Mutating a minibinder against a YlbF family regulator

The target was a YlbF family regulator from Verrucomicrobiota, possibly a single domain of it.

Target sequence: METNSENSVILEKTRELCQAIIEQLDFQTIRHRVDAFLADESIKLQYQELSDRGAMLQHKQQTGMPLDMAEIAEFEKRREAFLSSPVAQGFLDAQQAMQQVQESVNQYVTKTFELGRMPQKEDFDHGSCGHGCGCSH

Starting binder sequence: NEIIKFKIRILIFQYQMAQNQLFILQYFFAKNPNPSSRRIYRRALKELEGIAKKALKKIKYLAKIKKKEEKKQ

Predicted complex (target, then binder):
């Protein structure tokens, strides 16, 4: 009887959370940015080529093969050109906006089940990231 | 050293590419949900989780080496 009441309260709060997500995130802008990216064949080709070059360089790194400085320079040049495109920036901004909200919610929920108590900011220790990994967020 | 910085950047890039691929798959699944696209999404999620764990482990290792080299100066 009380167990059903607790599940009702959790469901109600979960619905309130979903409503807050809808109000905070501009899903119409997110959809527009994703559609613009997927419709832009030139940007998609740049993305695919950058992905292919990155995968090749990562494979060399993983297997201990030497990295050619010309290959590094070409990758960085193409990466910078891609990131300067408004269509590409819009797509990445949309992805990051959704990922940040989902990760924040998931961290609190996951930590709650792990600890069995209300998580505090100290429970989200980023000590491994606190040594200058370049996380600007 | 510049080579170590690039090695970290390429690992971060691979992680970001995996996250982007998941985002696109979720987008298509949301527009046209069906059992086939859900199975493809689950497989991609598991594969990308593996890639992310490997990348993060190597990033931490390379960051530690870079920090030691900076302290030698």
């Amino acid at each position: 009887m009380e167990t059903n009441s607790e599940n009702s309260v959790i469901l109600e709060k979960t619905r309130e959370l979903c409503q807050a997500i809808i109000e905070q995130l501009d899903f119409q802008t997110i959809r527009h940015r994703v559609d613009a990216f997927l419709a832009d064949e030139s940007i998609k080709l740049q993305y695919q080529e950058l992905s292919d070059r990155g995968a090749m360089l990562q494979h060399k790194q993983q297997t201990g093969m030497p990295l050619d400085m010309a290959e590094i320079a070409e990758f960085e040049k193409r990466r910078e050109a891609f990131l300067s495109s408004p269509v590409a920036q819009g797509f990445l901004d949309a992805q990051q906006a959704m990922q940040q909200v989902q990760e924040s919610v998931n961290q609190y929920v996951t930590k709650t089940f792990e600890l069995g108590r209300m998580p505090q900011k100290e429970d989200f220790d980023h000590g491994s990231c606190g040594h200058g990994c370049g996380c600007s967020h | 050293n510049e080579i170590i910085k690039f090695k970290i950047r390429i690992l971060i890039f691979q992680y970001q590419m995996a996250q982007n691929q998941l985002f696109i798959l979720q987008y298509f699944f949301a527009k046209n949900p069906n059992p086939s696209s859900r199975r493809i999404y689950r497989r991609a999620l598991k594969e990308l989780e593996g890639i992310a764990k490997k990348a993060l482990k190597k990033i931490k290792y390379l960051a530690k080496i870079k920090k030691k080299e900076e302290k030698k100066q």

Nothing here was measured; every structure and every effect on binding is a prediction.

The first mutant combined Phe6Tyr and Phe23Trp in the binder's first helix. Phe6 had rested against target Leu57, Leu67, Ile72, Phe75 and Glu76, and Phe23 against target Val34, Phe91, Ala94, Gln95 and Met98. Computed binding went down sharply, and the mutant could not be placed reliably. These largely hydrophobic sites may have had little room for a hydroxyl or a bigger ring.

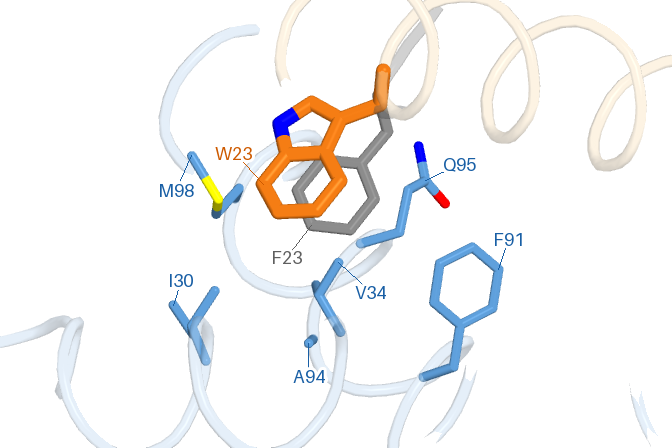
Phe23Trp near target Val34, Phe91 and Met98, with the old side chain gray, the new one orange and target residues blue. The close-ups each come from a single predicted structure, whose polar contacts are dashed; some don't hold up in repeat predictions, and the text doesn't count them.

Ile10Leu and Tyr27Val came next. Binder Ile10 had touched target Gly54, Leu57 and Phe75, while Tyr27 lay against target Arg31, Val34 and Leu38 and hydrogen-bonded to Asp35. Predicted binding was essentially unchanged, so the starting design remained the parent. Leu10 added target Gln58, whereas Val27 gave up Leu38 and the hydrogen bond. A gain and a loss may have cancelled.

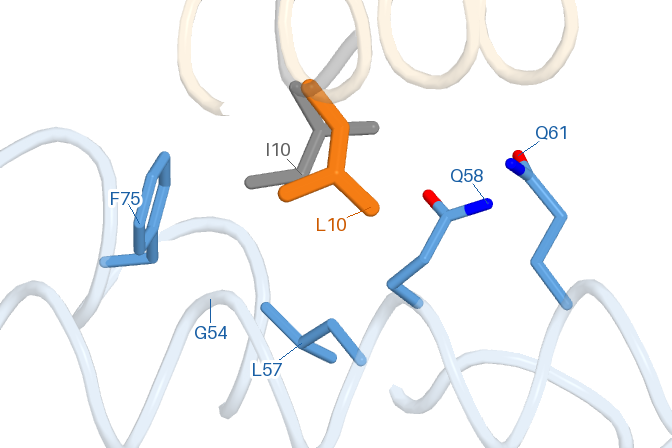
Ile10Leu beside target Gly54, Leu57, Gln58 and Phe75.

Phe23Tyr added a hydroxyl to the ring lying by target Val34 and Phe91, and Ala63Leu altered a second-helix residue with no lasting target contact. Predicted affinity was far lower, with no dependable pose. Burying an unpartnered hydroxyl is costly, which made Tyr23 the likelier cause, although Leu63 could have disturbed the binder's fold.

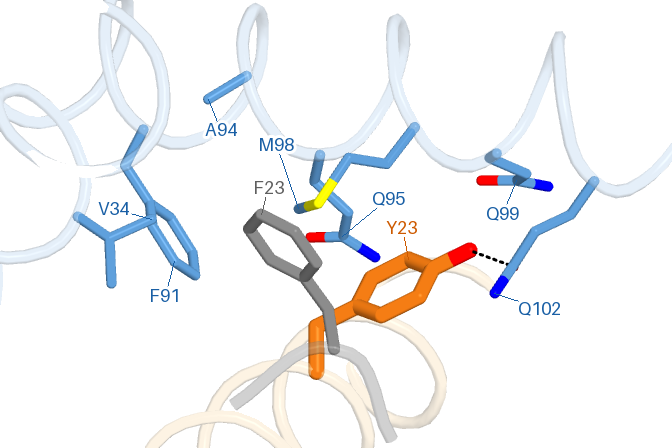
Phe23Tyr among target Val34, Phe91, Ala94 and Met98.

Ile10Thr and Tyr27Gln put polar side chains where the binder had met target Leu57 and Phe75, and target Val34 and Leu38, respectively. Computed binding went down, and the pose became uncertain. Both mutations removed nonpolar surface, a plausible cost at either site.

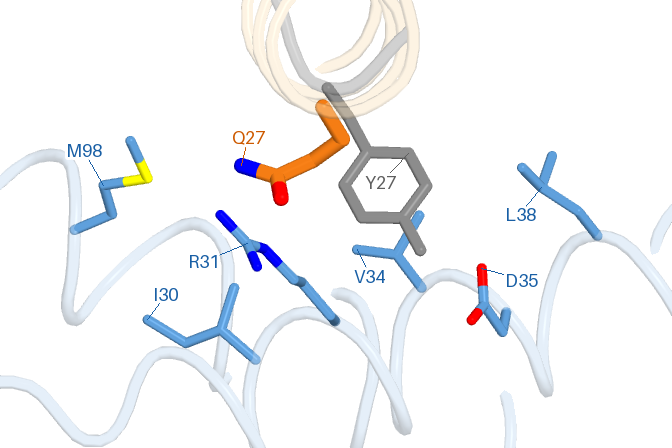
Tyr27Gln near target Arg31, Val34, Asp35 and Leu38.

Asn20Trp replaced a residue that hydrogen-bonded to target Tyr47 and touched Phe91, while Tyr27Leu removed the binder's partner for target Asp35. Predicted binding was reduced. Trp20 spread across target Tyr47, Phe82, Leu83, Phe91, Leu92 and Gln95, but Leu27 held only Val34, and both original hydrogen bonds disappeared. The broader packing apparently did not repay those losses.

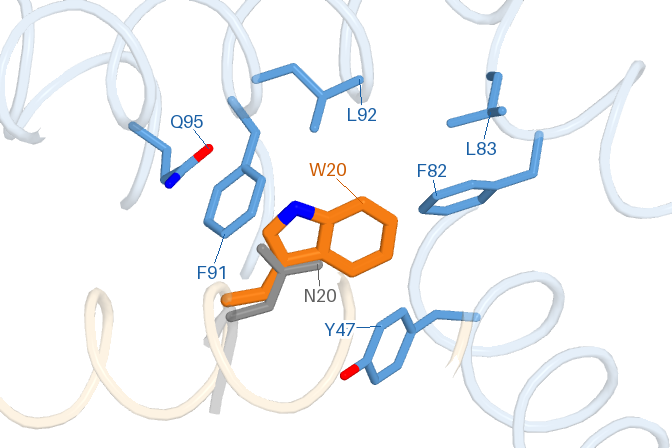
Asn20Trp among target Tyr47, Phe82, Phe91 and Leu92.

Another mutant carried Arg9Ile, Ile10Tyr and Phe13Met. Binder Arg9 had formed a salt bridge with target Glu76, Ile10 had sat over target Gly54, and Phe13 had covered target Leu50, Ser51, Gly54 and Phe75. Computed binding went down steeply, leaving no trustworthy pose. The lost charge pair, crowding at position 10 and the missing ring at 13 could each have contributed.

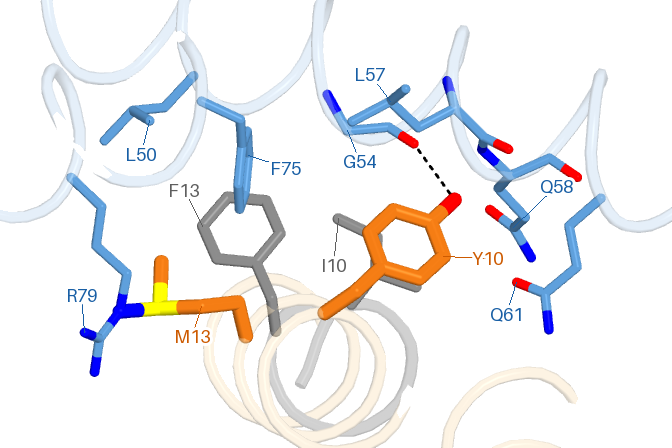
Ile10Tyr and Phe13Met near target Leu50, Gly54, Leu57 and Phe75.

Ile10Leu returned, beside target Leu57 and Phe75, with Met17Glu, at a residue that had leaned on target Tyr47 and Ser51. Predicted affinity was higher, and this mutant became the parent. Leu10 again reached target Gln58, Glu17 hydrogen-bonded to target Ser51, and binder Gln16 gained a hydrogen bond to target Gln95, although binder Gln14 lost its own to Gly54. Leucine's different branching and glutamate's ability to accept a bond from serine could both have helped.

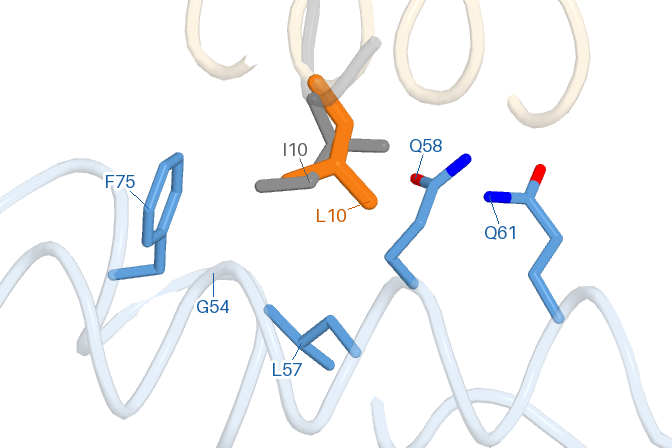
Ile10Leu with target Gly54, Leu57, Gln58 and Phe75.

Gln14His and Gln19Leu changed binder residues that had grazed target Gln58 and rested on target Gln99, respectively. Computed binding stayed about level, and neither was kept. His14 and Leu19 made much the same contacts as the glutamines, suggesting that these spots tolerated some variety.

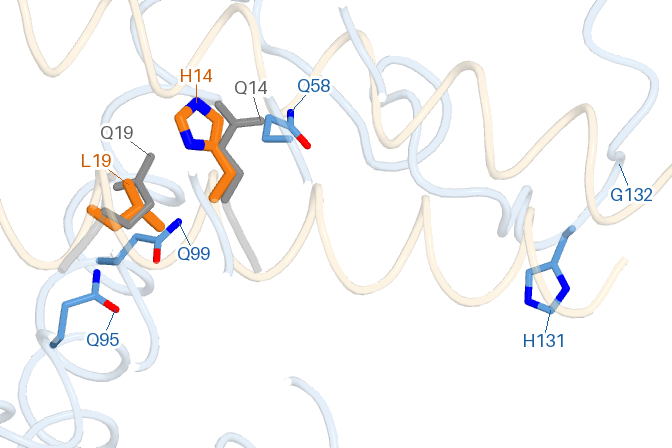
Gln19Leu and Gln14His near target Gln58, Gln95 and Gln99.

Ile3Gln, Lys53Ala and Lys68Glu followed. Of the original residues, only Lys53 had brushed the target, at Ser136. Predicted affinity hardly moved, and the parent stayed. None of the replacements made steady contact, so they probably lay too far out to matter.

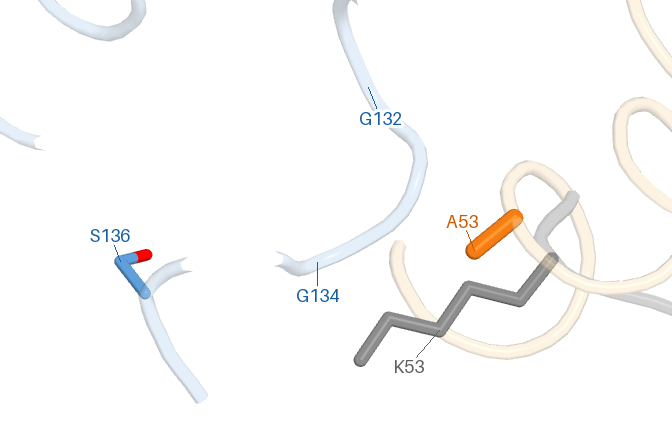
Lys53Ala near target Gly132, Gly134 and Ser136.

Leu10Phe enlarged the residue beside target Leu57, and Phe23Met replaced a ring that in this parent also reached target Ile30. Predicted binding was reduced. Phe10 lost Leu57, Met23 lost Ile30 while keeping its other neighbours, and the bond from binder Gln16 to target Gln95 vanished. Both replacements were hydrophobic, so shape seemed to matter as well.

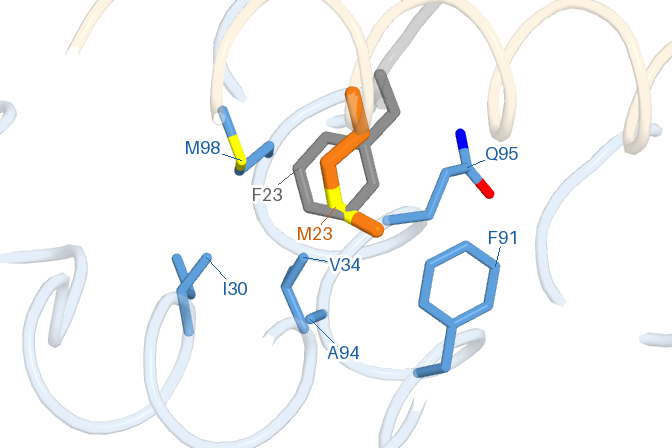
Phe23Met among target Ile30, Val34, Phe91 and Met98.

Phe6Leu and Phe23Asn removed the binder rings that had lain against target Leu57 and Ile72, and target Val34 and Phe91, respectively. Computed binding went far down, and no reliable pose emerged. Leucine probably underfilled its site, while small, polar asparagine seemed a poor match for a greasy one.

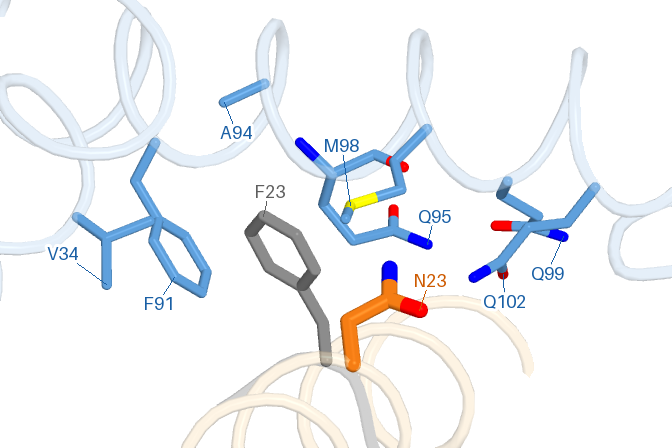
Phe23Asn, overlaid on the parent's pose, near target Val34, Phe91 and Met98.

Gln19Leu, at the contact with target Gln99, was then combined with Ala55Trp and Lys71Ala, second-helix positions that had made no steady target contact. Predicted binding was improved, and all three passed into the new parent. Trp55 reached target Gln58, Leu19 only skimmed Gln95 and Gln99, and Ala71 stayed clear. Since Leu19 had earlier appeared in a neutral mutant, the tryptophan's added packing was the most tempting explanation, though it was never tested alone.

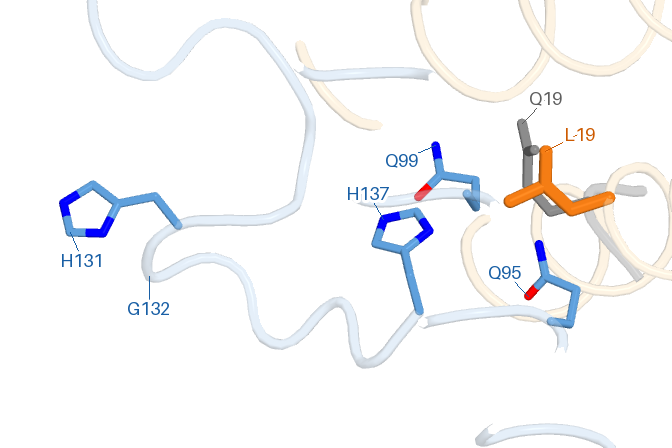
Gln19Leu near target Gln95 and Gln99.

Glu17Tyr replaced the binder's hydrogen-bonding partner for target Ser51, and Gln26Ser shortened a residue just touching target Gln102. Predicted affinity was lower. Tyr17 still lay against target Tyr47 and Ser51 but bonded to Gln48 instead, and Ser26 lost contact. The Ser51 bond may have been worth more than its replacement.

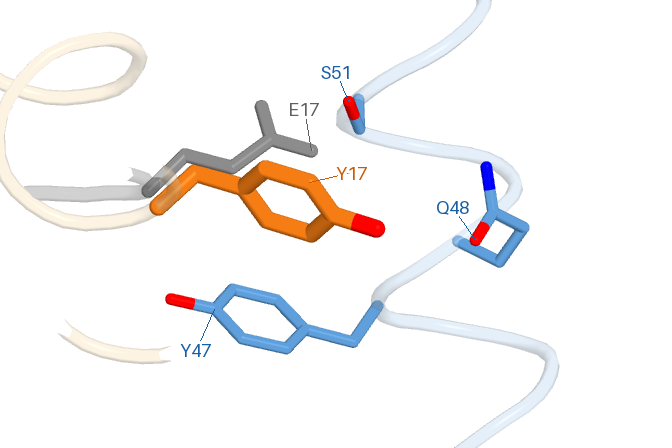
Glu17Tyr beside target Tyr47, Gln48 and Ser51.

Lys7Ala trimmed a side chain resting on target Gln61, and Tyr27Val again removed the ring bonded to target Asp35. Computed binding went down. Ala7 scarcely reached Gln61, Val27 kept only target Val34, and binder Phe28 lost target Leu38. Thinner contact at both ends of the helix was a likely reason.

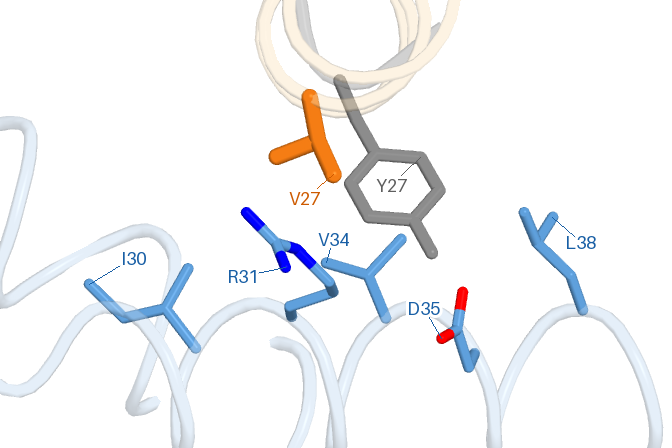
Tyr27Val near target Arg31, Val34, Asp35 and Leu38.

Gln14His was next paired with Lys72Arg. In this parent, Gln14 had hydrogen-bonded to the backbone of target Gly54 and touched Gln58, while Lys72 had no steady contact. Predicted affinity was higher, and the mutant became the parent. His14 kept those interactions and also packed against Gly54, whose lack of a side chain may have let the ring lie close. His14 had brought no evident gain before Trp55 was present, so context may have mattered, as may Arg72, though it stayed off the target.

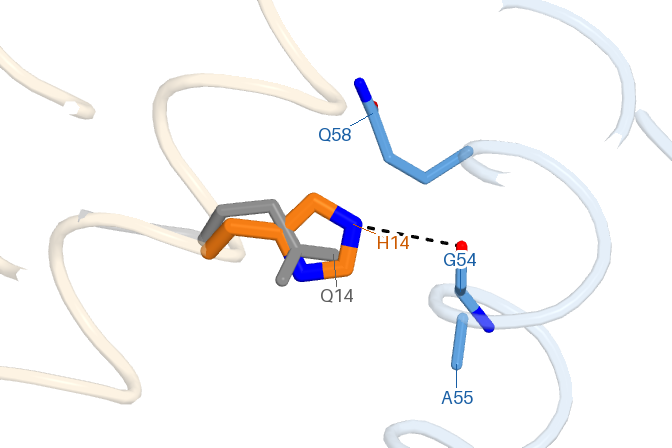
Gln14His beside target Gly54, Ala55 and Gln58.

Lys7Ala, at the contact with target Gln61, reappeared with Tyr15Lys, which replaced a ring lying on target loop residue Gly130. Predicted binding was greatly reduced. Ala7 made only glancing contact, Lys15 made no steady one, and binder Lys31 sat near the like-charged target Arg31. Lost packing and repulsion may have added up.

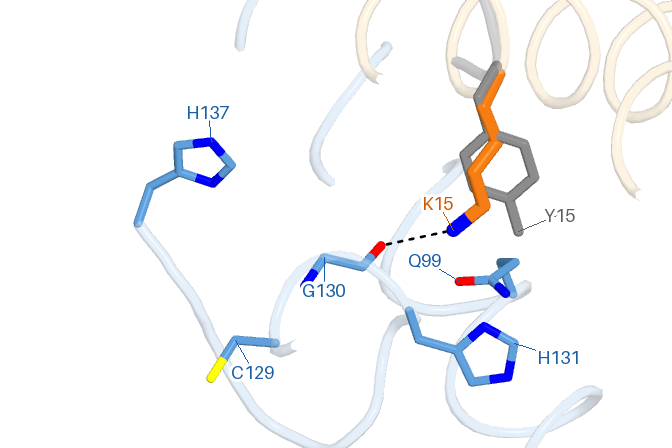
Tyr15Lys near target Cys129, Gly130 and His131.

Ile3Gln, at a residue now skimming target Met69 and Ile72, accompanied Tyr15Lys over target Gly130. Computed binding went down. Gln3 just brushed target Leu67, and Lys15 again failed to engage. Because Gln3 had been tolerated earlier, the missing tyrosine ring was the stronger suspect.

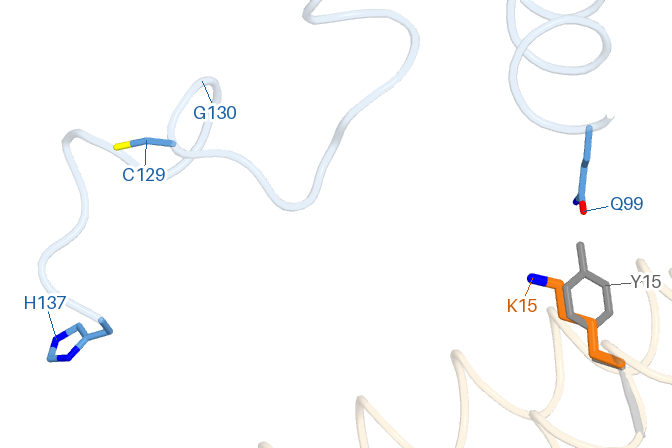
Tyr15Lys beside target Gln99, Cys129 and Gly130.

Tyr27Val, at the residue spanning target Arg31, Val34, Asp35 and Leu38, was joined by Leu56Ser, at one lightly touching target Ser128. Predicted affinity was much lower. Val27 retained only Arg31 and Val34, and Ser56 had no steady contact. Those losses did not fully explain so large a drop, since Val27 had once been tolerated; serine may also have destabilized the second helix.

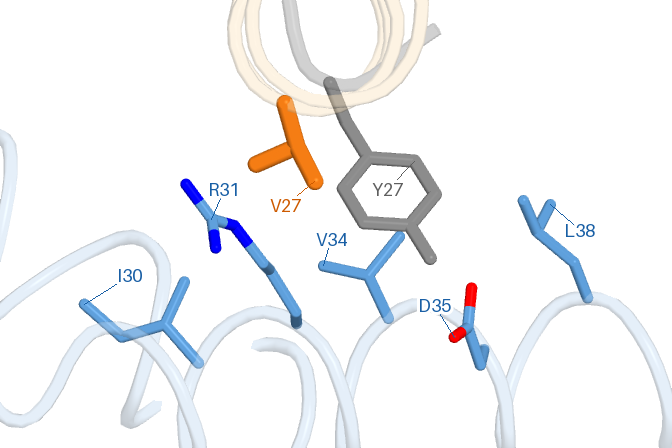
Tyr27Val with target Arg31, Val34, Asp35 and Leu38.

The best design carried Ile10Leu, Gln14His, Met17Glu, Gln19Leu, Ala55Trp, Lys71Ala and Lys72Arg. Its predicted binding was greatly improved over the start, with a confidently modelled interface.

Final binder sequence: NEIIKFKIRLLIFHYQEALNQLFILQYFFAKNPNPSSRRIYRRALKELEGIAKKWLKKIKYLAKIKKKEEARQ

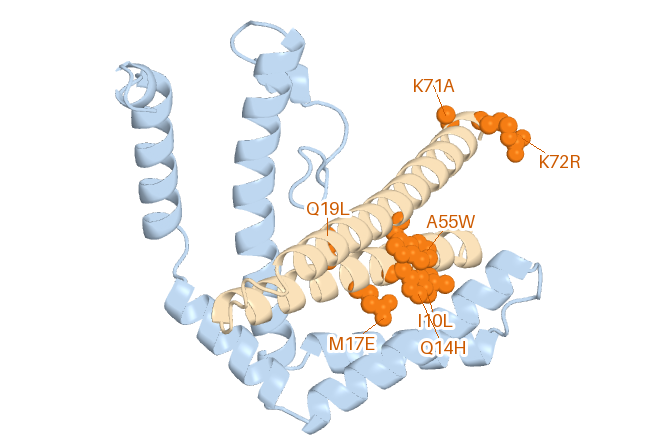
The final complex, with the target pale blue, the binder pale orange and side chains differing from the start as orange spheres.

Against this target, the predictions favored one long binder helix anchored in two hydrophobic patches. Phe6, Leu10 and Phe13 covered the patch around target Leu57 and Phe75, and Phe23 the one around target Val34, Phe91 and Met98. They also favored specific polar partners: binder Arg9 for target Glu76, His14 for the Gly54 backbone, Gln16 for Gln95, Glu17 for Ser51, Asn20 for Tyr47, and Tyr27 and Lys31 for Asp35. At the margins, they favored long or aromatic side chains, with binder Lys7 on target Gln61, Tyr15 on Gly130 and Trp55 on Gln58.

The predictions argued against replacing Phe6 or Phe23, putting an aromatic or polar residue at binder position 10, shortening Lys7 or Tyr27, swapping Tyr15 for lysine, or trading the hydrogen bonds at 17 and 20 for bulk. Every mutation was tested in company, so these preferences remain inferences.